The binder covers an exposed strand edge of a bacterial organic solvent tolerance-like N-terminal domain-containing protein, along with the largely hydrophobic sheet surface beside it. In this 65-residue minibinder, the third strand pairs with that edge while the first helix lies across the sheet. All structures here are modelled, and every verdict on binding is a prediction drawn from a computed interface, with nothing measured.

Target sequence: MLKPFSIIRSFLYLLIVFNASFASSLGESEKKEPVIITSQTLTADNKNNTAVFEGTVVAKSGDIAMYSDKMTVFYSEAEKKIAKIHAVGHVKVHKKETALFSDEAVYLNDDEKIIFTGNPKAVEGENVITGKEIIFYIRDDRAVVQGSRVILQNAKRLN

Starting binder: SKLVVTVIVEKDGKRRSVVFSVPEDKFPLAFQRLAEAGERLRKELSPDPDTSNQKLTVELEVVDN

Mutations are always in the binder. Each mutant is built from and compared with the template, the best design so far.

What does changing threonine 51 to glutamate do? The mutant comes out behind in the prediction. Both side chains rest against target Thr41 from the loop before the third strand, so the contacts leave the setback unexplained.

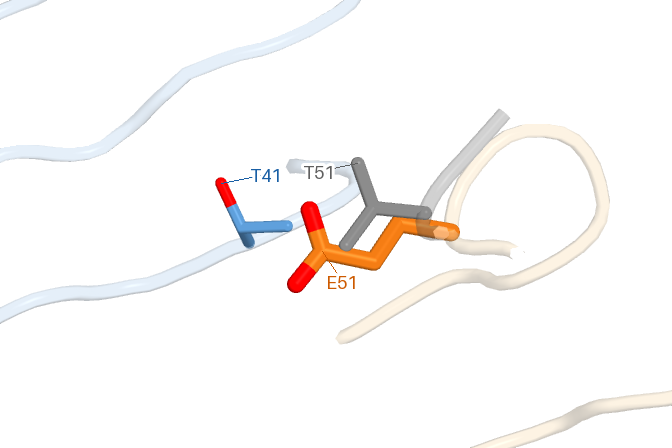
Threonine 51 to glutamate beside target Thr41, with the old side chain gray, the new one orange and the target blue. Dashes in these pictures mark polar contacts in a single prediction; a bond that most other predictions lack is treated as absent in the text.

How do phenylalanine 27 to isoleucine and proline 28 to methionine fare together? They come out about level, and the template stays. In the helix, Ile27 loses the ring's contact with target Tyr75, while Met28 still touches that tyrosine and trades target Glu77 for Asn49. The losses and gains may cancel.

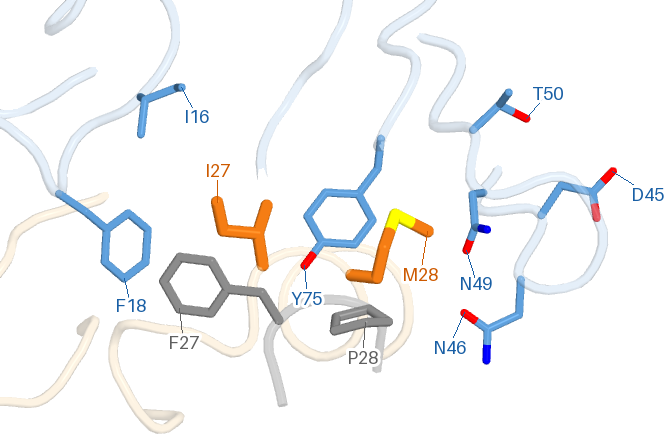
Phenylalanine 27 to isoleucine and proline 28 to methionine, near target Asn46, Asn49 and Tyr75.

What follows from aspartate 25 to glutamate with proline 28 to glycine? The pair is predicted to stabilize the complex and enters the template. The longer loop residue Glu25 settles against target Lys80, a complementary charge that aspartate only grazes. Gly28 gives up most of proline's contact with target Tyr75 and Glu77, while binder Phe27 gains target Lys81 and Ile82. Either mutation could be responsible.

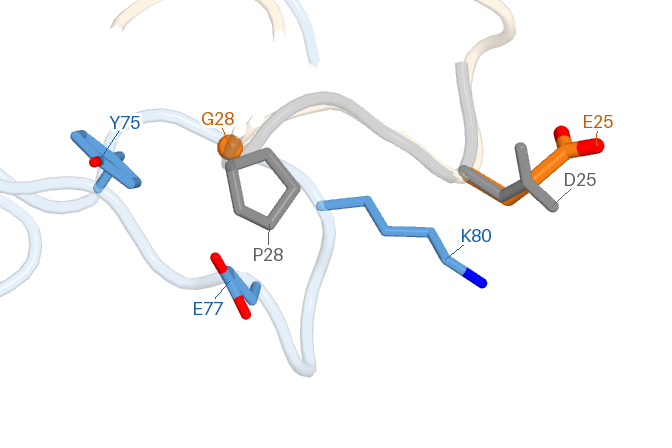
Aspartate 25 to glutamate and proline 28 to glycine, with target Tyr75, Glu77 and Lys80.

Where do glutamine 54 to valine and leucine 60 to glutamine leave the design? It falls behind in the prediction. Val54 cannot make the loop glutamine's hydrogen bond to the backbone of target Gln40. Gln60 keeps the strand pairing with target Val35 but sets a polar group against that hydrophobic residue. Both are plausible costs.

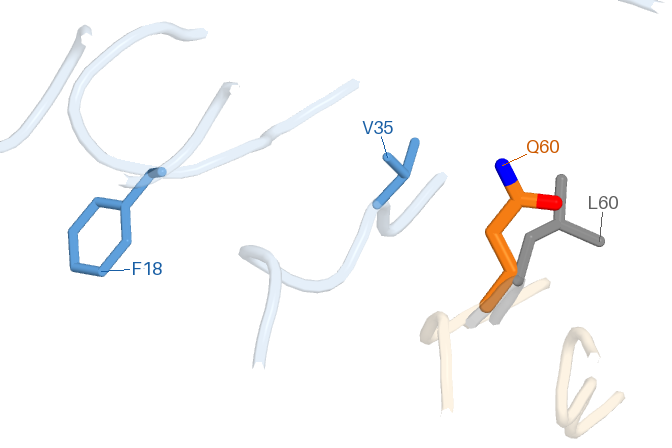
Leucine 60 to glutamine, with target Phe18 and Val35.

What happens with phenylalanine 27 to glycine and leucine 56 to phenylalanine? This mutant comes out ahead in the prediction and becomes the template. With the ring at 27 gone, the backbones of binder Gly27 and Glu24 hydrogen-bond to target Tyr75, suggesting a closer approach. On the strand, Phe56 stays paired with target Ser39 and extends its contact from target Leu42 to Gln40 and Thr41. The two contributions cannot be separated here.

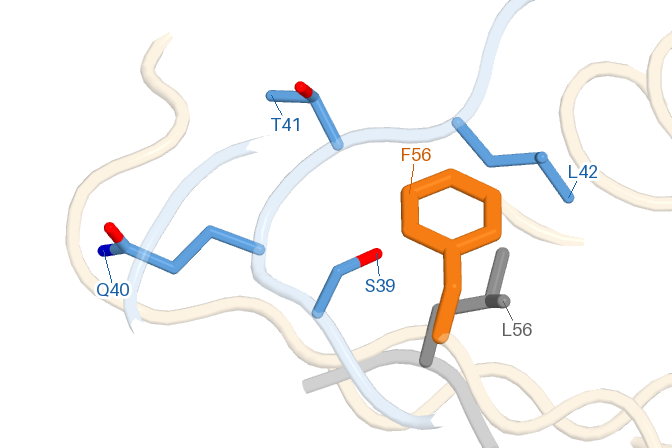
Leucine 56 to phenylalanine, along target Ser39 through Leu42.

What is the effect of glutamine 54 to aspartate with phenylalanine 56 to leucine? Together they are predicted to destabilize the complex. Asp54, lacking a side-chain donor, loses the hydrogen bond to target Gln40, and the side chain of Leu56 reaches only target Leu42. New polar contacts elsewhere apparently do not compensate.

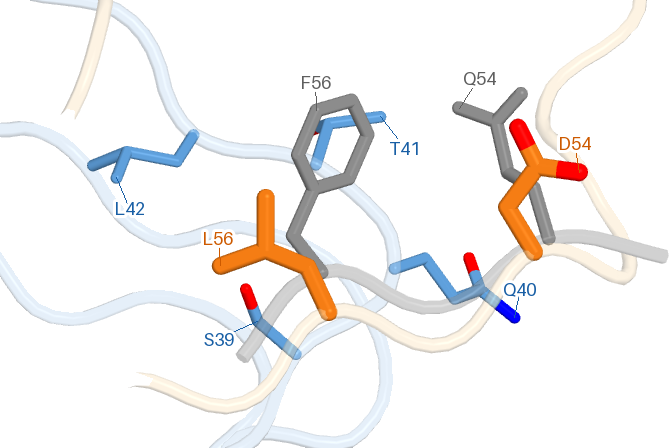
Glutamine 54 to aspartate and phenylalanine 56 to leucine, along target Ser39 through Leu42.

How does valine 58 to glutamine compare with the template? The prediction puts it far behind. Val58 sits mid-strand, pairing with target Ile37 and touching target Phe53. The mutant cannot be placed reliably, so its contacts are unknown, but a polar amide probably suits this hydrophobic spot poorly.

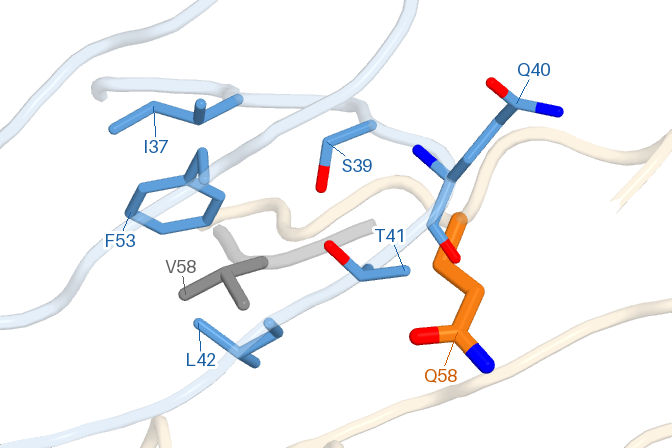
Valine 58 to glutamine, overlaid on the template's pose near target Ile37, Leu42 and Phe53.

What about aspartate in the loop, through glutamate 25 to aspartate, combined with phenylalanine 56 to leucine? The combination comes out behind in the prediction. Asp25 still meets target Lys80, whereas Leu56 again gives up target Gln40 and Thr41. The repeated loss hints that the ring helps, though neither mutant isolates it.

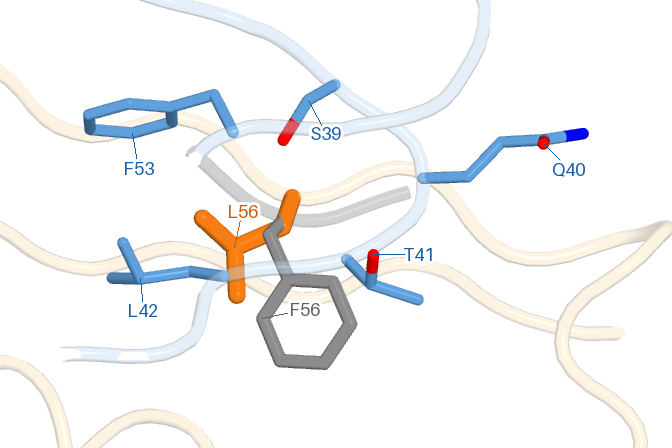
Phenylalanine 56 to leucine, with target Gln40, Thr41, Leu42 and Phe53.

And if glutamate 25 to aspartate accompanies threonine 57 to glycine? Strong destabilization of the complex is predicted. Asp25 keeps target Lys80, but Gly57 loses most of threonine's contact with target Thr38, and binder Gly27 no longer bonds to target Tyr75. Glycine's flexibility may also loosen a strand that branched threonine supports.

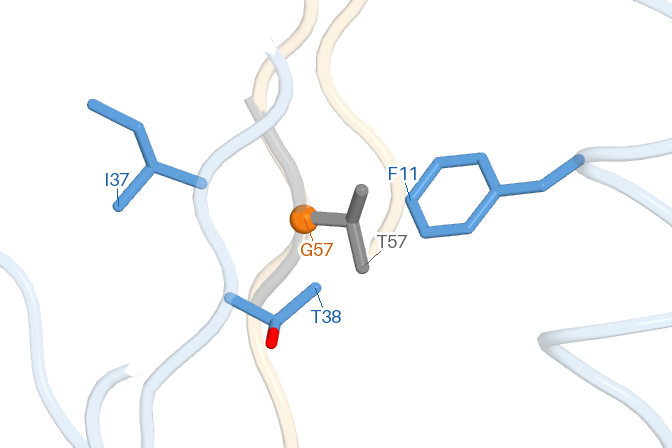
Threonine 57 to glycine near target Ile37 and Thr38, with the old binder overlaid on the new pose.

What comes of glycine 27 to lysine with phenylalanine 56 to leucine? This mutant lands far behind in the prediction. Lys27 leans on target Tyr75, but the backbone bonds from binder positions 24 and 27 to that tyrosine vanish, and binder Glu25 leaves target Lys80. The long side chain may prop the loop away, while Leu56 again covers less of the target strand.

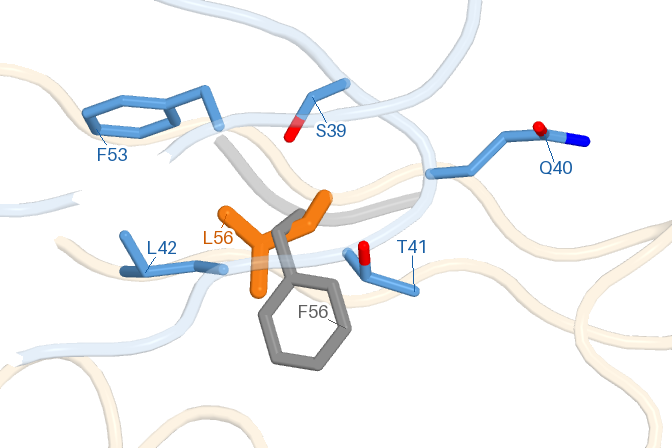
Phenylalanine 56 to leucine, beside target Ser39 through Leu42 and Phe53.

What does leucine 34 to alanine do? It is predicted to stabilize the complex and is carried forward. This helix position nearly loses contact with target Leu42, yet the binder's loop gains: Glu24 forms a salt bridge with target Lys32 and touches target Lys80, and Glu25 reaches target Glu77. The smaller side chain may let the binder settle differently, although its Gly27 loses the bond to target Tyr75.

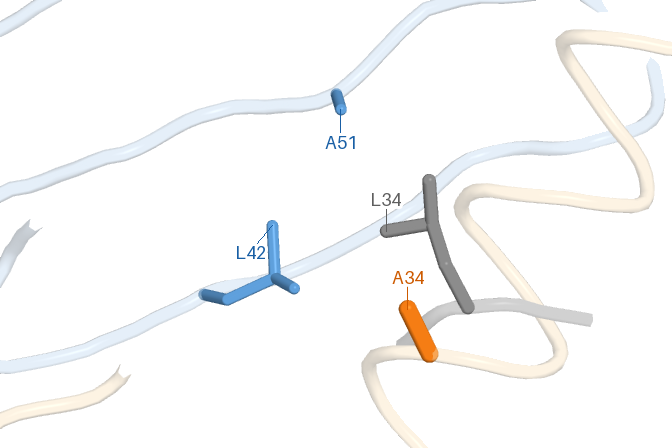
Leucine 34 to alanine, with target Leu42 and Ala51.

How do valine 58 to methionine and glutamate 61 to arginine fare? The prediction is essentially unchanged, so neither is kept. Met58 preserves the pairing with target Ile37 and the contact with target Phe53, and Arg61 lies against target Pro34 as glutamate does. Position 58 seems to accept a longer side chain if it stays hydrophobic.

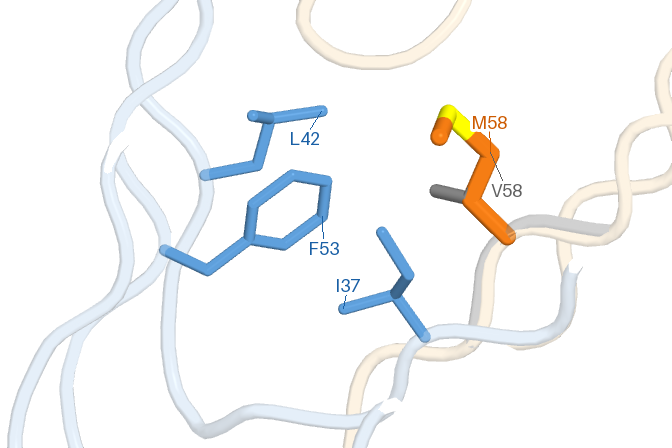
Valine 58 to methionine, with target Ile37, Leu42 and Phe53.

What is the effect of glycine 27 to leucine alone? It comes out behind in the prediction. Leu27 adds contact with target Tyr75 and Lys81, but binder Glu24 loses target Tyr75 and Lys80, and binder Glu25 loses target Glu77. This single mutation suggests that bulk at 27 costs the neighboring loop more than it earns.

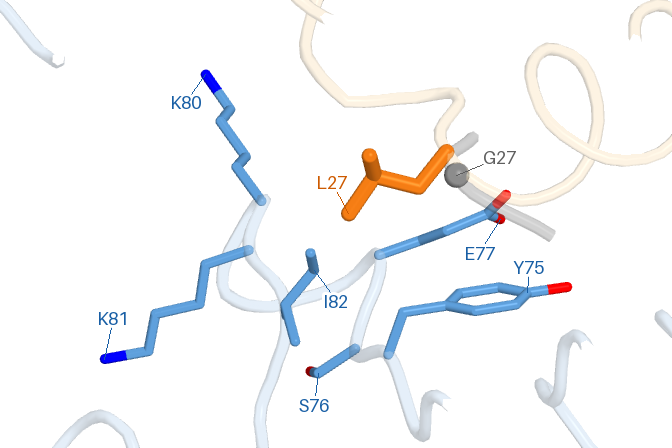
Glycine 27 to leucine, among target Tyr75, Glu77, Lys80 and Lys81.

Where do glycine 27 to tyrosine and leucine 60 to phenylalanine lead? They are predicted to destabilize the complex greatly. Tyr27 reaches target Lys81 and Ile82 and makes a backbone bond with target Glu79, but the same loop contacts disappear as with leucine. Phe60 keeps its pairing with target Val35 and adds side-chain contact there, so its share of the loss is unclear.

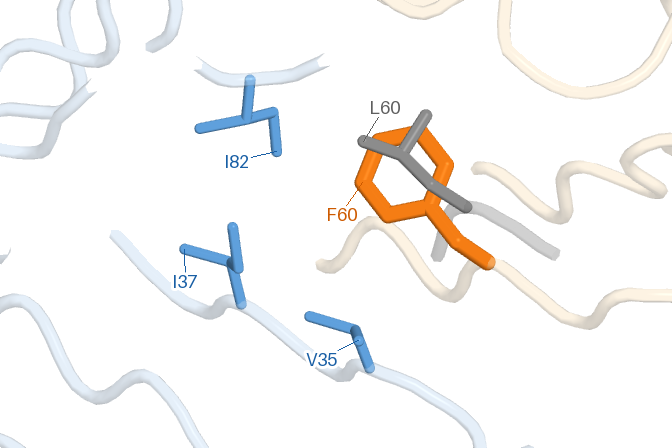
Leucine 60 to phenylalanine, with target Val35, Ile37 and Ile82.

What happens with glutamate 24 to valine and glutamine 54 to phenylalanine? The mutant falls far behind in the prediction. Val24 retains the backbone bond to target Tyr75 but has no charge to pair with target Lys32, and Phe54 loses the hydrogen bond to target Gln40. Removing a polar anchor from each loop probably outweighs a new salt bridge from binder Glu25 to target Lys80.

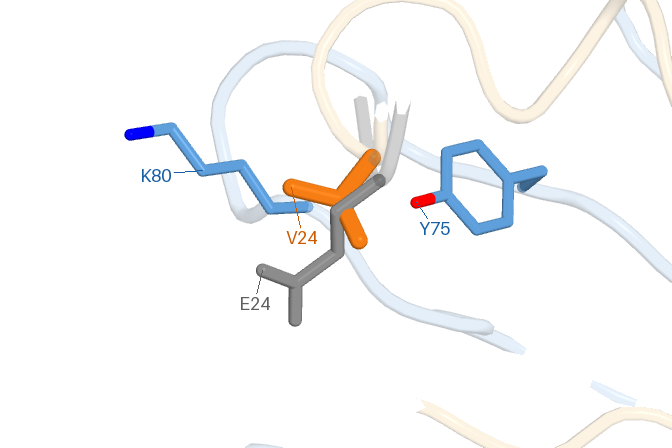
Glutamate 24 to valine near target Tyr75 and Lys80, with the old binder overlaid on the new pose.

How does the design respond to phenylalanine 31 to lysine? The change is predicted to destabilize the complex sharply. From the helix, Phe31 sits among target Ala51, Phe53, Val73 and Tyr75. Lysine reaches all of these except Phe53, so the likely penalty is placing a charge in a hydrophobic patch that suits a ring.

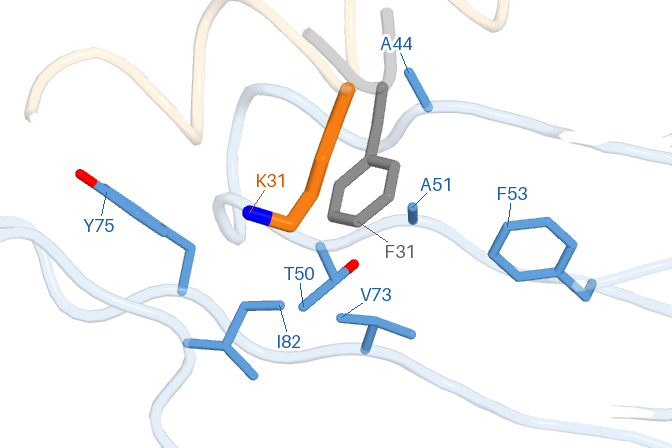
Phenylalanine 31 to lysine, among target Ala51, Phe53, Val73 and Tyr75.

What follows from glycine 28 to tryptophan with leucine 29 to histidine? In the prediction, the pair comes out far behind. The template's backbone at these helix positions hydrogen-bonds to target Asn49 and Asn46, respectively. Trp28 spreads over both asparagines and their neighbors, but those bonds go, His29 has no lasting contact, and binder Glu24 loses target Tyr75 and Lys80. The large ring may displace the start of the helix.

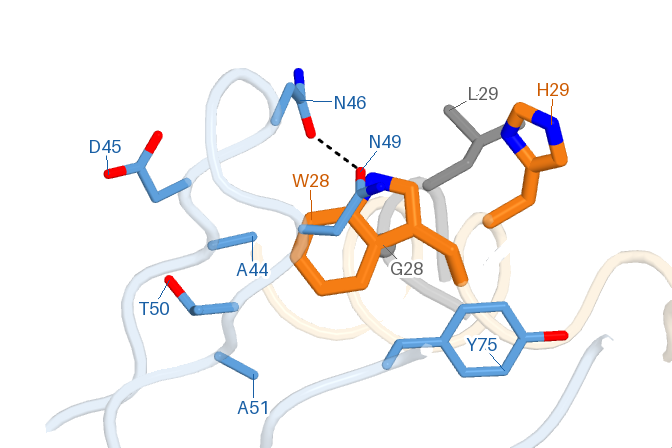
Glycine 28 to tryptophan and leucine 29 to histidine, near target Asn46, Asn49 and Tyr75.

What do glutamine 54 to asparagine and threonine 57 to glycine do together? They are predicted to destabilize the complex. Asn54 touches target Gln40 but seems too short to keep the hydrogen bond, and Gly57 lacks the hydroxyl that bonds to target Thr38. Either loss could matter.

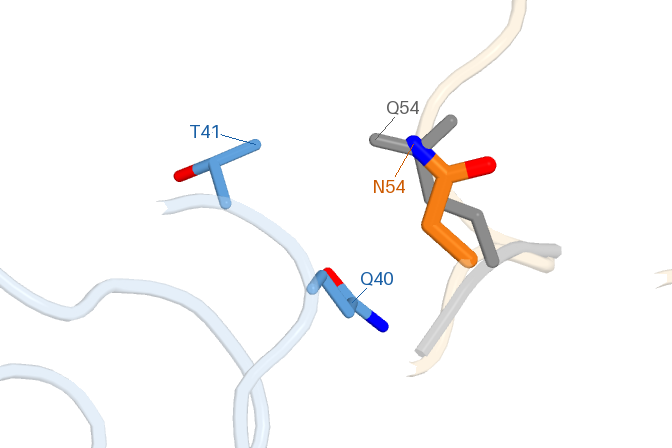
Glutamine 54 to asparagine, with target Gln40 and Thr41.

How do glutamate 24 to tryptophan and glutamate 59 to phenylalanine fare? The prediction leaves them far behind the template. Trp24 holds none of glutamate's contacts with target Lys32, Tyr75 and Lys80, and binder Glu25 and Lys26 lose their partners too. On the strand, Phe59 touches target Ile36 just as glutamate does, which points toward the loop as the cause without proving it.

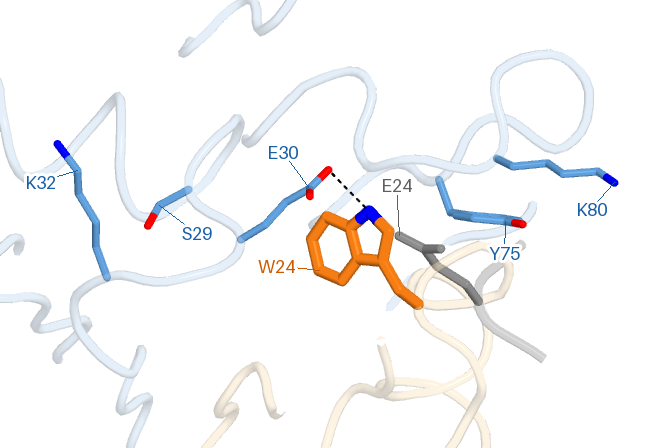
Glutamate 24 to tryptophan, with target Lys32, Tyr75 and Lys80.

The best design overall combines aspartate 25 to glutamate, phenylalanine 27 to glycine, proline 28 to glycine, leucine 34 to alanine and leucine 56 to phenylalanine. It comes out far ahead of the start in the prediction, with a confidently modelled interface.

Its sequence: SKLVVTVIVEKDGKRRSVVFSVPEEKGGLAFQRAAEAGERLRKELSPDPDTSNQKFTVELEVVDN

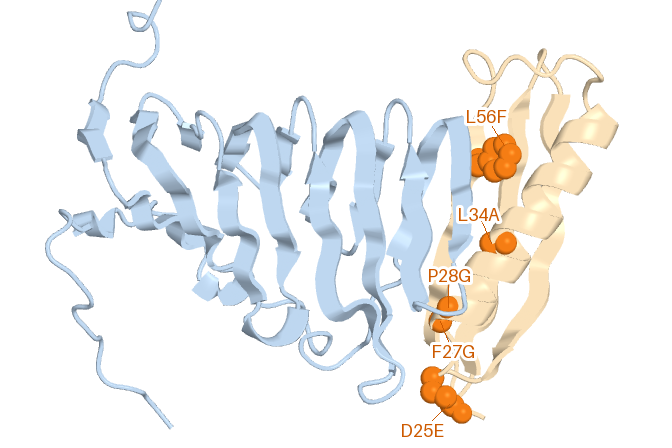
The whole final complex, with the target pale blue, the binder pale orange and side chains that differ from the start as orange spheres.

Against this target, the predictions favor a strand whose positions 56, 58 and 60 pair with target Ser39, Ile37 and Val35. They favor a hydrophobic side chain at 58 and, judging from paired mutations, threonine at 57, leucine at 60 and glutamine at 54 to reach the backbone of target Gln40. Phenylalanine appears preferable at 56, although it is never tested alone and its extra contacts do not persist in the final model.

On the helix, the predictions favor Phe31 on the hydrophobic patch, a small residue at 34, and glycines at 27 and 28, which seem to let the backbone approach target Tyr75 and Asn49. The preceding loop does best with Glu24 and Glu25 facing target Lys32 and Lys80. They disfavor charge at 31, a polar amide at 58, glycine at 57, hydrophobic replacements for the loops' polar anchors, and bulk at the start of the helix, even when it adds contact.